The target is an archaeal START domain protein annotated as coenzyme Q-binding protein COQ10: MVTIVEIRDVDASADEVWDIVSDVDKDPEYWNGLASIRNTRREGNLIEREVVVVFMGRKGTQRIELVPKKLIQLTMIDGPLRGSREIRLVPLGAKRTKIEVSWDIQFSAIPDFAQGFVRSRLEEGTREALDRIAKAAQARRG

The starting binder is a nanobody: QVQLVESGGGLVQAEGSLRLSCLVSGDISRINSMGWYRQAPGKQREFVARIFRDGYTIYADSVRGRFTISKDNSKKTLYLQMGSLQPEDTAVYYCRLLSFDNYWGQGTQVTVSS

Predicted structure:
Amino acid sequence: MVTIVEIRDVDASADEVWDIVSDVDKDPEYWNGLASIRNTRREGNLIEREVVVVFMGRKGTQRIELVPKKLIQLTMIDGPLRGSREIRLVPLGAKRTKIEVSWDIQFSAIPDFAQGFVRSRLEEGTREALDRIAKAAQARRG
Amino acid sequence: QVQLVESGGGLVQAEGSLRLSCLVSGDISRINSMGWYRQAPGKQREFVARIFRDGYTIYADSVRGRFTISKDNSKKTLYLQMGSLQPEDTAVYYCRLLSFDNYWGQGTQVTVSS
């Protein structure tokens, strides 16, 4: 099991950041490894979806739980990777928010020689997603 | 493979207290977040509390001020101290690590009588 953590401070309120990250139907706009999504079930703060990842068009199933304004928990139920991603919002002030993205990935199903590559792809993809999220949230300020 | 074992549930009268434990079959000092969930009969599983590696905690509004999440890295154990229990807290309680897909512990039953 490998934990990856990326942090970004954003010049936007927690509400403004939440409006971006909680709109999970737009995840392909921010997460460049995700080609498409299709929601299969939605019950309040619980979402199940099918996804197509960019890598070789592989398919997966994910469960998302929203804890409003605080946390998004994503579990990869089926697909090319096993594990989870978590987005935590920590208010730093009225117009400033810390975003923390954490991945826990079960690498036991990934050959040893490929694990470093997968880790690097997740780290880079996450930093790029955080850049896009930050730009979108700051643009909504006005 | 990480294994989780919940314990500490039981029958308690309203306004009572319980402490739940979750023993983890691995080093928890590097796990970024761990948490508790619950599922009442006929309801969806719901978030209760989460603790992060840096000590930050998040609680569901329904339990904030009554429940306290904590962990002991040396004992590889996650705790949930539940106070001022009400019949609405009756549920099976599950612990969860960030890392796993569909893995949940077996759960521990908490029943609060009026």

Numbering runs sequentially along each chain and follows no antibody scheme. The site lies mostly on the target's strands, where hydrophobic Val67, Leu71 and Val90 sit among charged Glu65, Lys70, Glu86 and Arg88. The nanobody meets it with its CDR loops and part of its framework. All structures and binding effects here are model predictions, not experimental findings.

## Trial 1: position 31

The first mutation puts glutamate in place of Ile31, a CDR1 residue that grazes the target's Met1 and Asp104. Predicted affinity is much lower, and the starting design stays as the working design. The variant has no reliable pose, but a negative charge near Asp104 is a plausible cause.

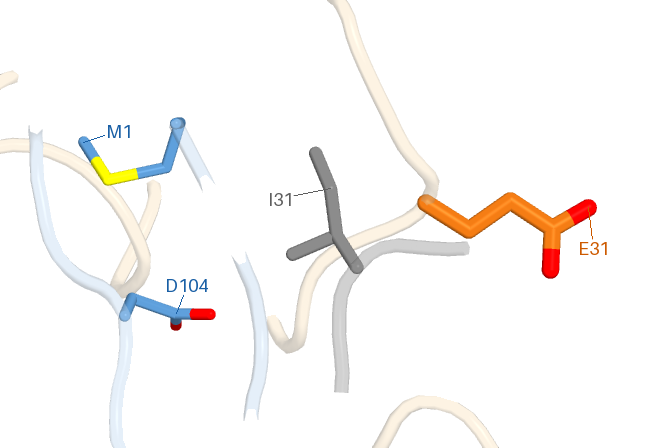
Glutamate in place of Ile31 near the target's Met1 and Asp104, with the old side chain gray, the new one orange and target residues blue. The close-ups each come from a single predicted structure, whose polar contacts are dashed; the text goes by what most predictions agree on, which may be fewer bonds.

## Trial 2: position 101

Asparagine goes in place of Asp101 in CDR3, which only brushes the target's Thr75 and Met76. The calculation strongly favors this mutation, and it is carried forward. Asn101 makes no lasting contact, while the binder's Phe47 gains packing against the target's Leu71. The contacts hardly explain so large a gain; shedding a negative charge near a site rich in carboxylates may help.

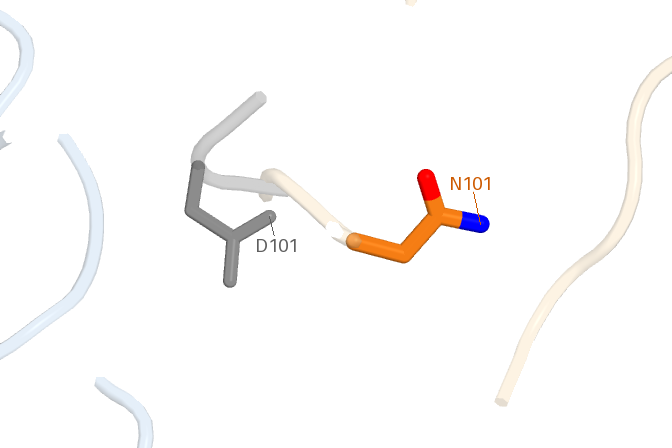
Asparagine in place of Asp101, with the old binder laid onto the new pose and no target residue near enough to draw.

## Trial 3: positions 50 and 59

CDR2 receives lysine in place of Arg50 and serine in place of Tyr59. Arg50 lies against the target's Leu71, Gln73 and Glu86, forming a salt bridge with the last, and Tyr59's backbone hydrogen-bonds to the target's Lys70.

The pair is disfavored by the calculation and dropped. The new residues keep those contacts, and Lys50 adds a hydrogen bond to Gln73. The cost may lie elsewhere: the binder's Phe47, Phe52 and Leu98 each lose contact with part of the site.

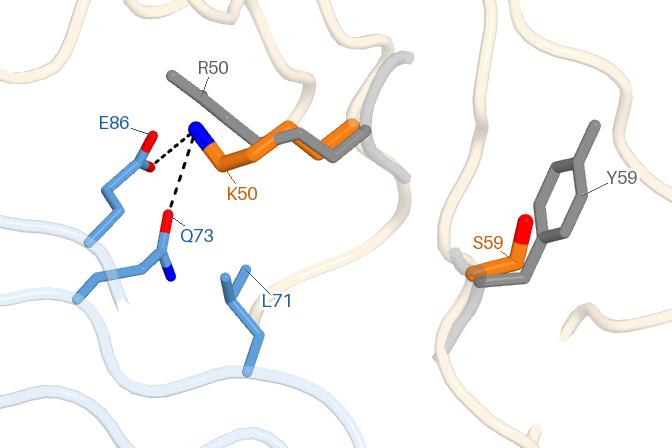
Lysine in place of Arg50 and serine in place of Tyr59, with the target's Leu71, Gln73 and Glu86.

## Trial 4: positions 99 and 100

This trial puts leucine in place of Ser99 and glutamine in place of Phe100, both in CDR3. Ser99 rests against the target's Met1 and Asp104, with a backbone hydrogen bond to Asp104, while Phe100 just reaches Met1.

Predicted affinity is higher, so both enter the working design. Leu99 loses the hydrogen bond but extends its packing to the target's Ser84, and Gln100 has no stable contact. Either added packing or removal of a little-used ring could contribute.

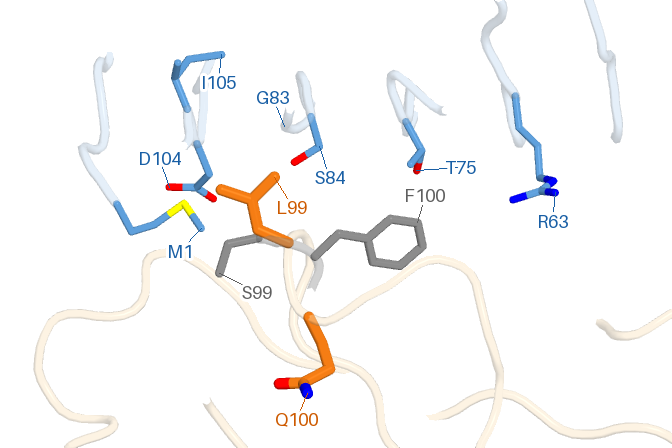
Leucine in place of Ser99 and glutamine in place of Phe100, with target residues including Met1, Ser84 and Asp104.

## Trial 5: positions 54 and 99

Glutamate in place of Asp54 accompanies alanine in place of Leu99. In CDR2, Asp54 forms a salt bridge with the target's Arg88; Leu99 contacts the target's Met1, Ser84 and Asp104.

The combination is predicted to be very damaging and is discarded. No dependable pose emerges. A longer acid might misalign the salt bridge, but the two mutations cannot be judged separately.

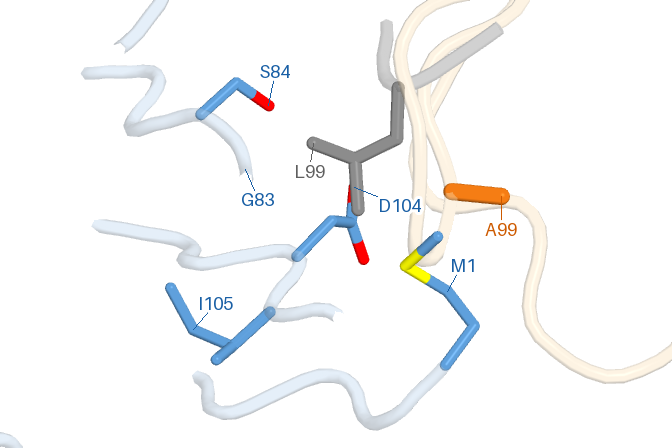
Alanine in place of Leu99, with the variant laid onto the earlier pose near the target's Met1, Ser84 and Asp104.

## Trial 6: positions 59 and 100

Next come glutamate in place of Tyr59, whose backbone bonds to the target's Lys70, and isoleucine in place of Gln100, which has no regular partner. Together they are predicted to be advantageous, and both are kept.

Glu59 preserves the backbone bond, which needs no particular side chain, and Ile100 settles against the target's Gly83. Glycine leaves room for a branched hydrophobic group to approach, a possible source of the gain, though neither mutation is tested alone.

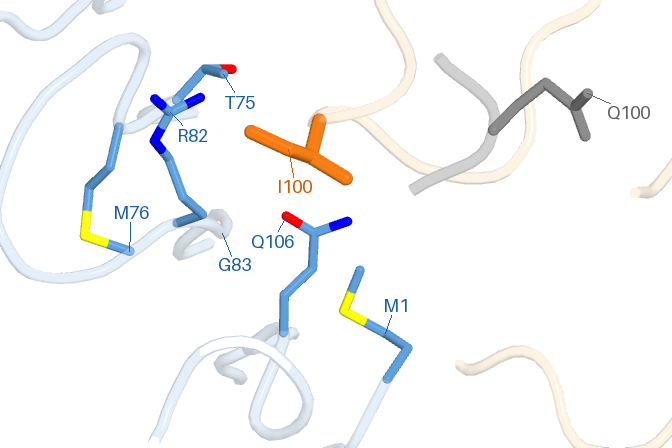
Isoleucine in place of Gln100, with the old binder laid onto the new pose and target residues including Met1, Arg82, Gly83 and Gln106.

## Trial 7: positions 31 and 96

The mutations are valine in place of Ile31 and asparagine in place of Arg96 in CDR3. Neither old residue now touches the target consistently. The calculation favors the pair, which joins the working design.

The new side chains also stay clear of the target. Elsewhere, the binder's Asn32 gains a hydrogen bond to the target's Glu86, and framework Tyr37 gains one to the target's Glu65, along with packing. The benefit is probably indirect, perhaps a change in how the nanobody sits.

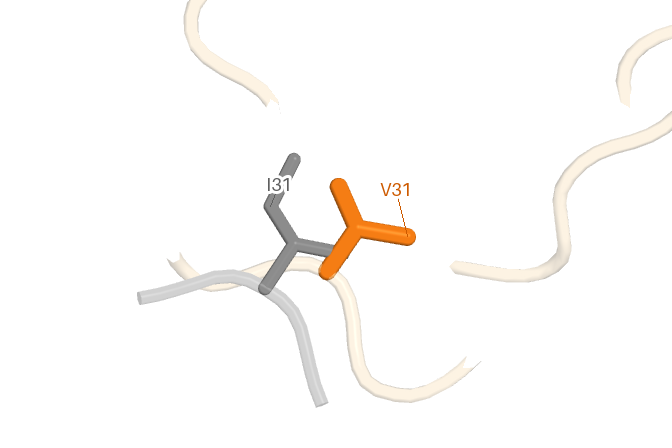
Valine in place of Ile31, with no target residue near enough to draw.

## Trial 8: positions 99 and 100

Here serine goes in place of Leu99 and phenylalanine in place of Ile100. Leu99 touches the target's Met1 and bonds through its backbone to Ser84. Ile100 nestles among the target's Met1, Arg82, Gly83, Ile105 and Gln106.

Predicted affinity is lower, leaving the working design unchanged. Ser99 keeps the backbone bond but loses Met1, and Phe100 reaches only Met1 and Gln106. A flat ring may fit this patch less closely than isoleucine does.

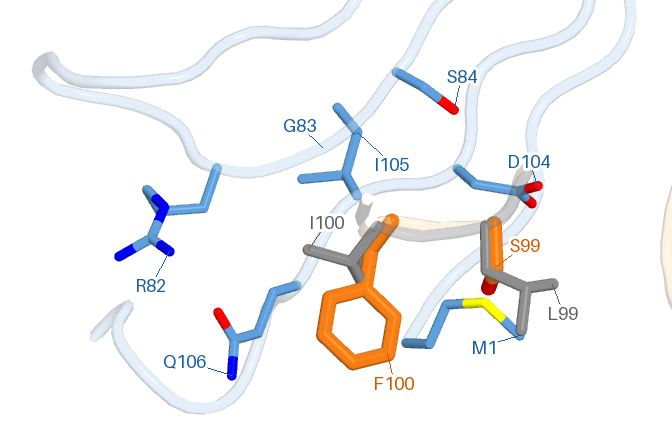
Serine in place of Leu99 and phenylalanine in place of Ile100, with target residues including Met1, Gly83, Ser84 and Gln106.

## Trial 9: position 58

Valine in place of Ile58 shortens a CDR2 side chain that lies against the target's Lys70 and Leu71. This is strongly disfavored by the calculation and is not kept.

Val58 retains Lys70 but loses Leu71. Other binder residues pick up contact with Leu71, yet the binder's Tyr37, Glu59 and Asn102 lose hydrogen bonds. Isoleucine's extra carbon appears to help seat the whole interface.

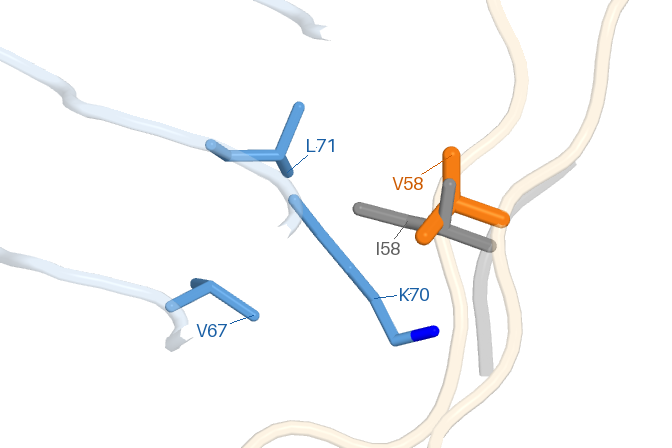
Valine in place of Ile58, with the target's Val67, Lys70 and Leu71.

## Trial 10: positions 58 and 98

Threonine in place of Ile58 is paired with isoleucine in place of Leu98. Ile58 covers the target's Lys70 and Leu71, and Leu98, in CDR3, spans the target's Gln73, Ser84 and Glu86.

Predicted affinity falls sharply, and the pair is rejected. Thr58 scarcely reaches its neighbors, and Ile98 keeps only Ser84. Both changes thin the packing; the valine result suggests that shortening position 58 could suffice to explain the loss.

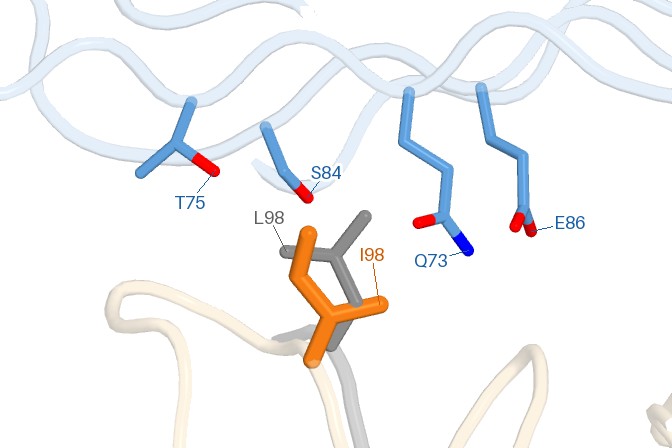
Isoleucine in place of Leu98, with the target's Gln73, Thr75, Ser84 and Glu86.

## Trial 11: positions 53 and 99

Isoleucine goes in place of both Arg53, a CDR2 residue with no steady partner, and Leu99, which contacts the target's Met1 and Ser84. The calculation heavily disfavors the variant, so the working design stands.

Ile53 remains out of contact. Ile99 lies against the target's Gln73, Thr75 and Ser84, without Met1 or the backbone bond, and the binder's Asn32, Tyr37 and Asn102 lose hydrogen bonds. Branching near the backbone may displace CDR3, though losing Arg53's charge could also matter.

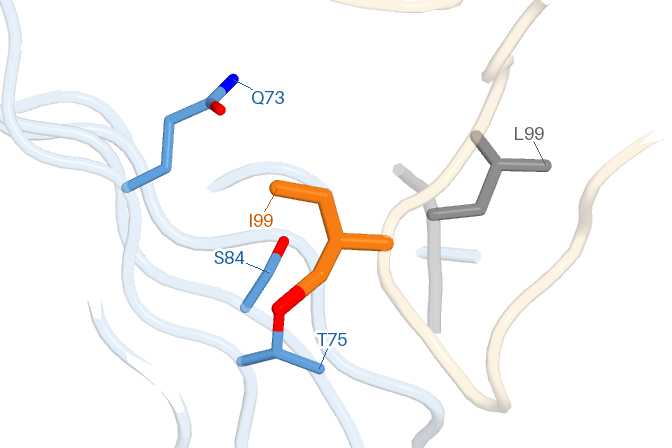
Isoleucine in place of Leu99, with the old binder laid onto the new pose beside the target's Gln73, Thr75 and Ser84.

## Trial 12: position 52

Tyrosine in place of Phe52 adds a hydroxyl to a CDR2 ring that rests on the target's Leu71 and Arg88. The mutation is predicted to be highly damaging and is set aside.

Tyr52 keeps Arg88 and hydrogen-bonds to the target's Glu86, but it leaves Leu71, and the binder's Asn32 loses its own bond to Glu86. The hydroxyl seems to compete for an occupied partner at the expense of hydrophobic packing.

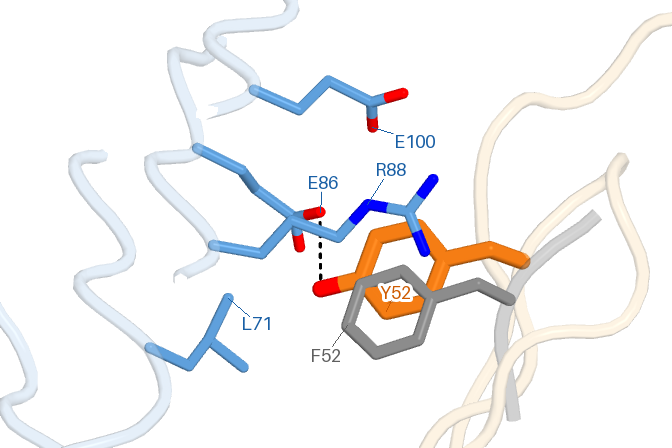
Tyrosine in place of Phe52, with the target's Leu71, Glu86, Arg88 and Glu100.

## Trial 13: positions 32 and 52

Alanine in place of Asn32 is combined with tyrosine in place of Phe52. Asn32, in CDR1, hydrogen-bonds to the target's Glu86, while Phe52 contacts the target's Leu71 and Arg88.

Predicted affinity is far lower, and neither mutation is retained. No trustworthy pose is available. Removing the possible competitor for Glu86 evidently does not rescue the tyrosine.

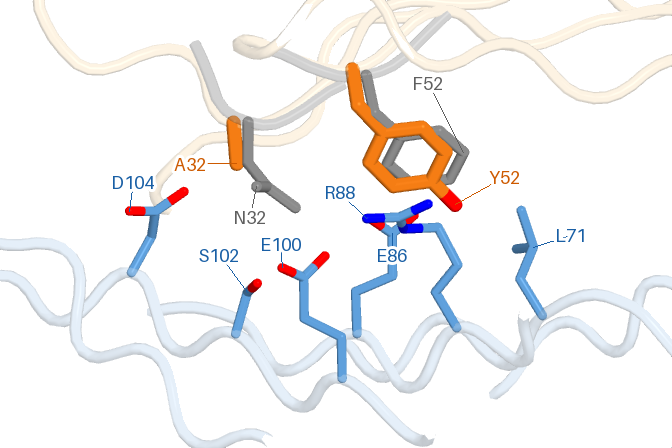
Alanine in place of Asn32 and tyrosine in place of Phe52, with target residues including Leu71, Glu86 and Arg88.

## Trial 14: position 32

Leucine in place of Asn32 changes the side chain that bonds to the target's Glu86. A large drop in predicted affinity follows, and Asn32 stays.

Leu32 presses against the target's Glu86, Ser102 and Asp104, and the binder's Asp61 loses its salt bridge to the target's Lys70. Covering carboxylates with a side chain that cannot hydrogen-bond is probably costly, despite the added packing.

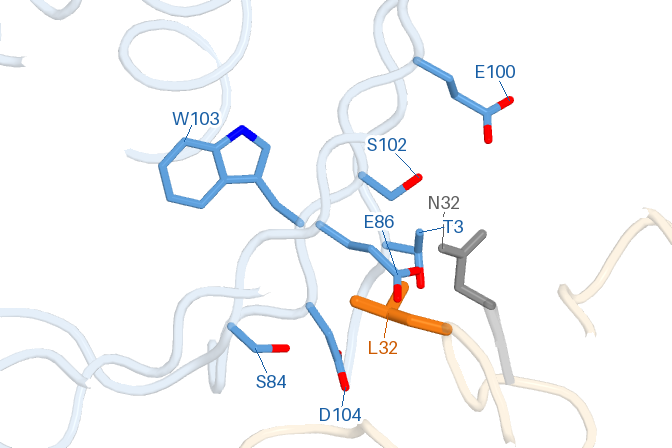
Leucine in place of Asn32, with target residues including Glu86, Ser102 and Asp104.

## Trial 15: position 99

Serine goes in place of Leu99, which touches the target's Met1 and makes a backbone bond to Ser84. The mutation is predicted to be tolerated, with essentially no change, and the working design keeps leucine.

Ser99 loses Met1 but preserves the bond, suggesting that the backbone matters more here than side-chain bulk. This also points to phenylalanine at position 100 as the likelier cause of the loss in trial 8.

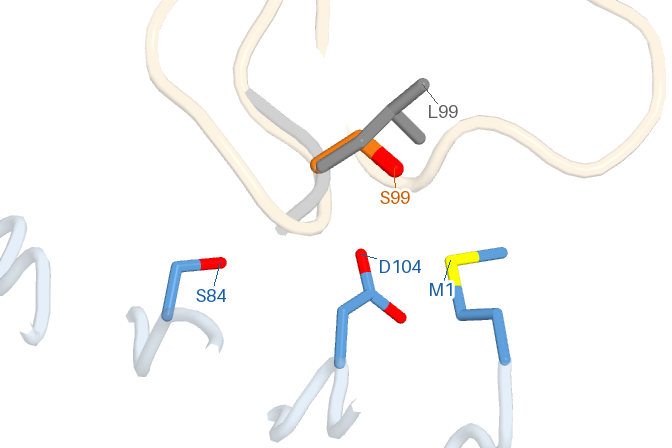
Serine in place of Leu99, with the target's Met1, Ser84 and Asp104.

## What the predictions favor

The best design overall comes from trial 7: QVQLVESGGGLVQAEGSLRLSCLVSGDISRVNSMGWYRQAPGKQREFVARIFRDGYTIEADSVRGRFTISKDNSKKTLYLQMGSLQPEDTAVYYCNLLLINNYWGQGTQVTVSS

It differs from the start at Val31, Glu59, Asn96, Leu99, Ile100 and Asn101. Its predicted affinity is much higher, and its interface is modelled with confidence.

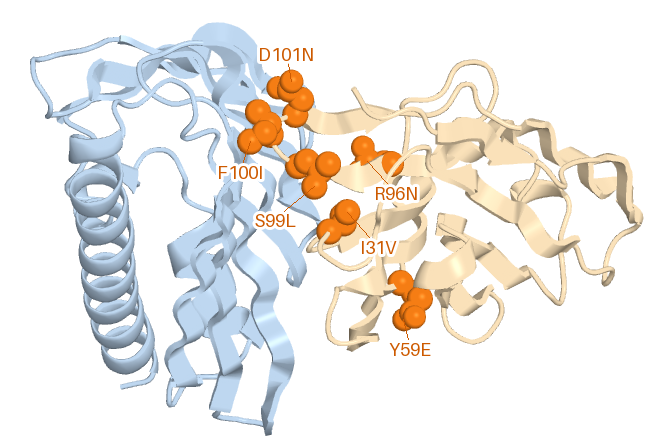
The final complex, with the target pale blue, the binder pale orange and side chains that differ from the start as orange spheres.

The predictions favor closely fitted hydrophobic groups: Phe52 and Ile58 against the target's Leu71, and Ile100 in the patch around the target's Gly83. Binder Leu98 supplies further packing, while position 99 accepts leucine or serine with its backbone bonded to the target's Ser84.

Charged target residues are met by polar partners. The target's Glu86 takes binder Asn32, Ser33 and Arg50; its Glu65 takes Tyr37; and its Arg88 and Lys70 pair with binder Asp54 and Asp61, respectively. Of these partners, only Asn32 is mutated alone.

On the binder, the calculations argue against an acid at 31 or 101, a hydrophobic replacement at 32, a hydroxyl on the ring at 52, a shorter side chain at 58 and, probably, an aromatic ring at 100.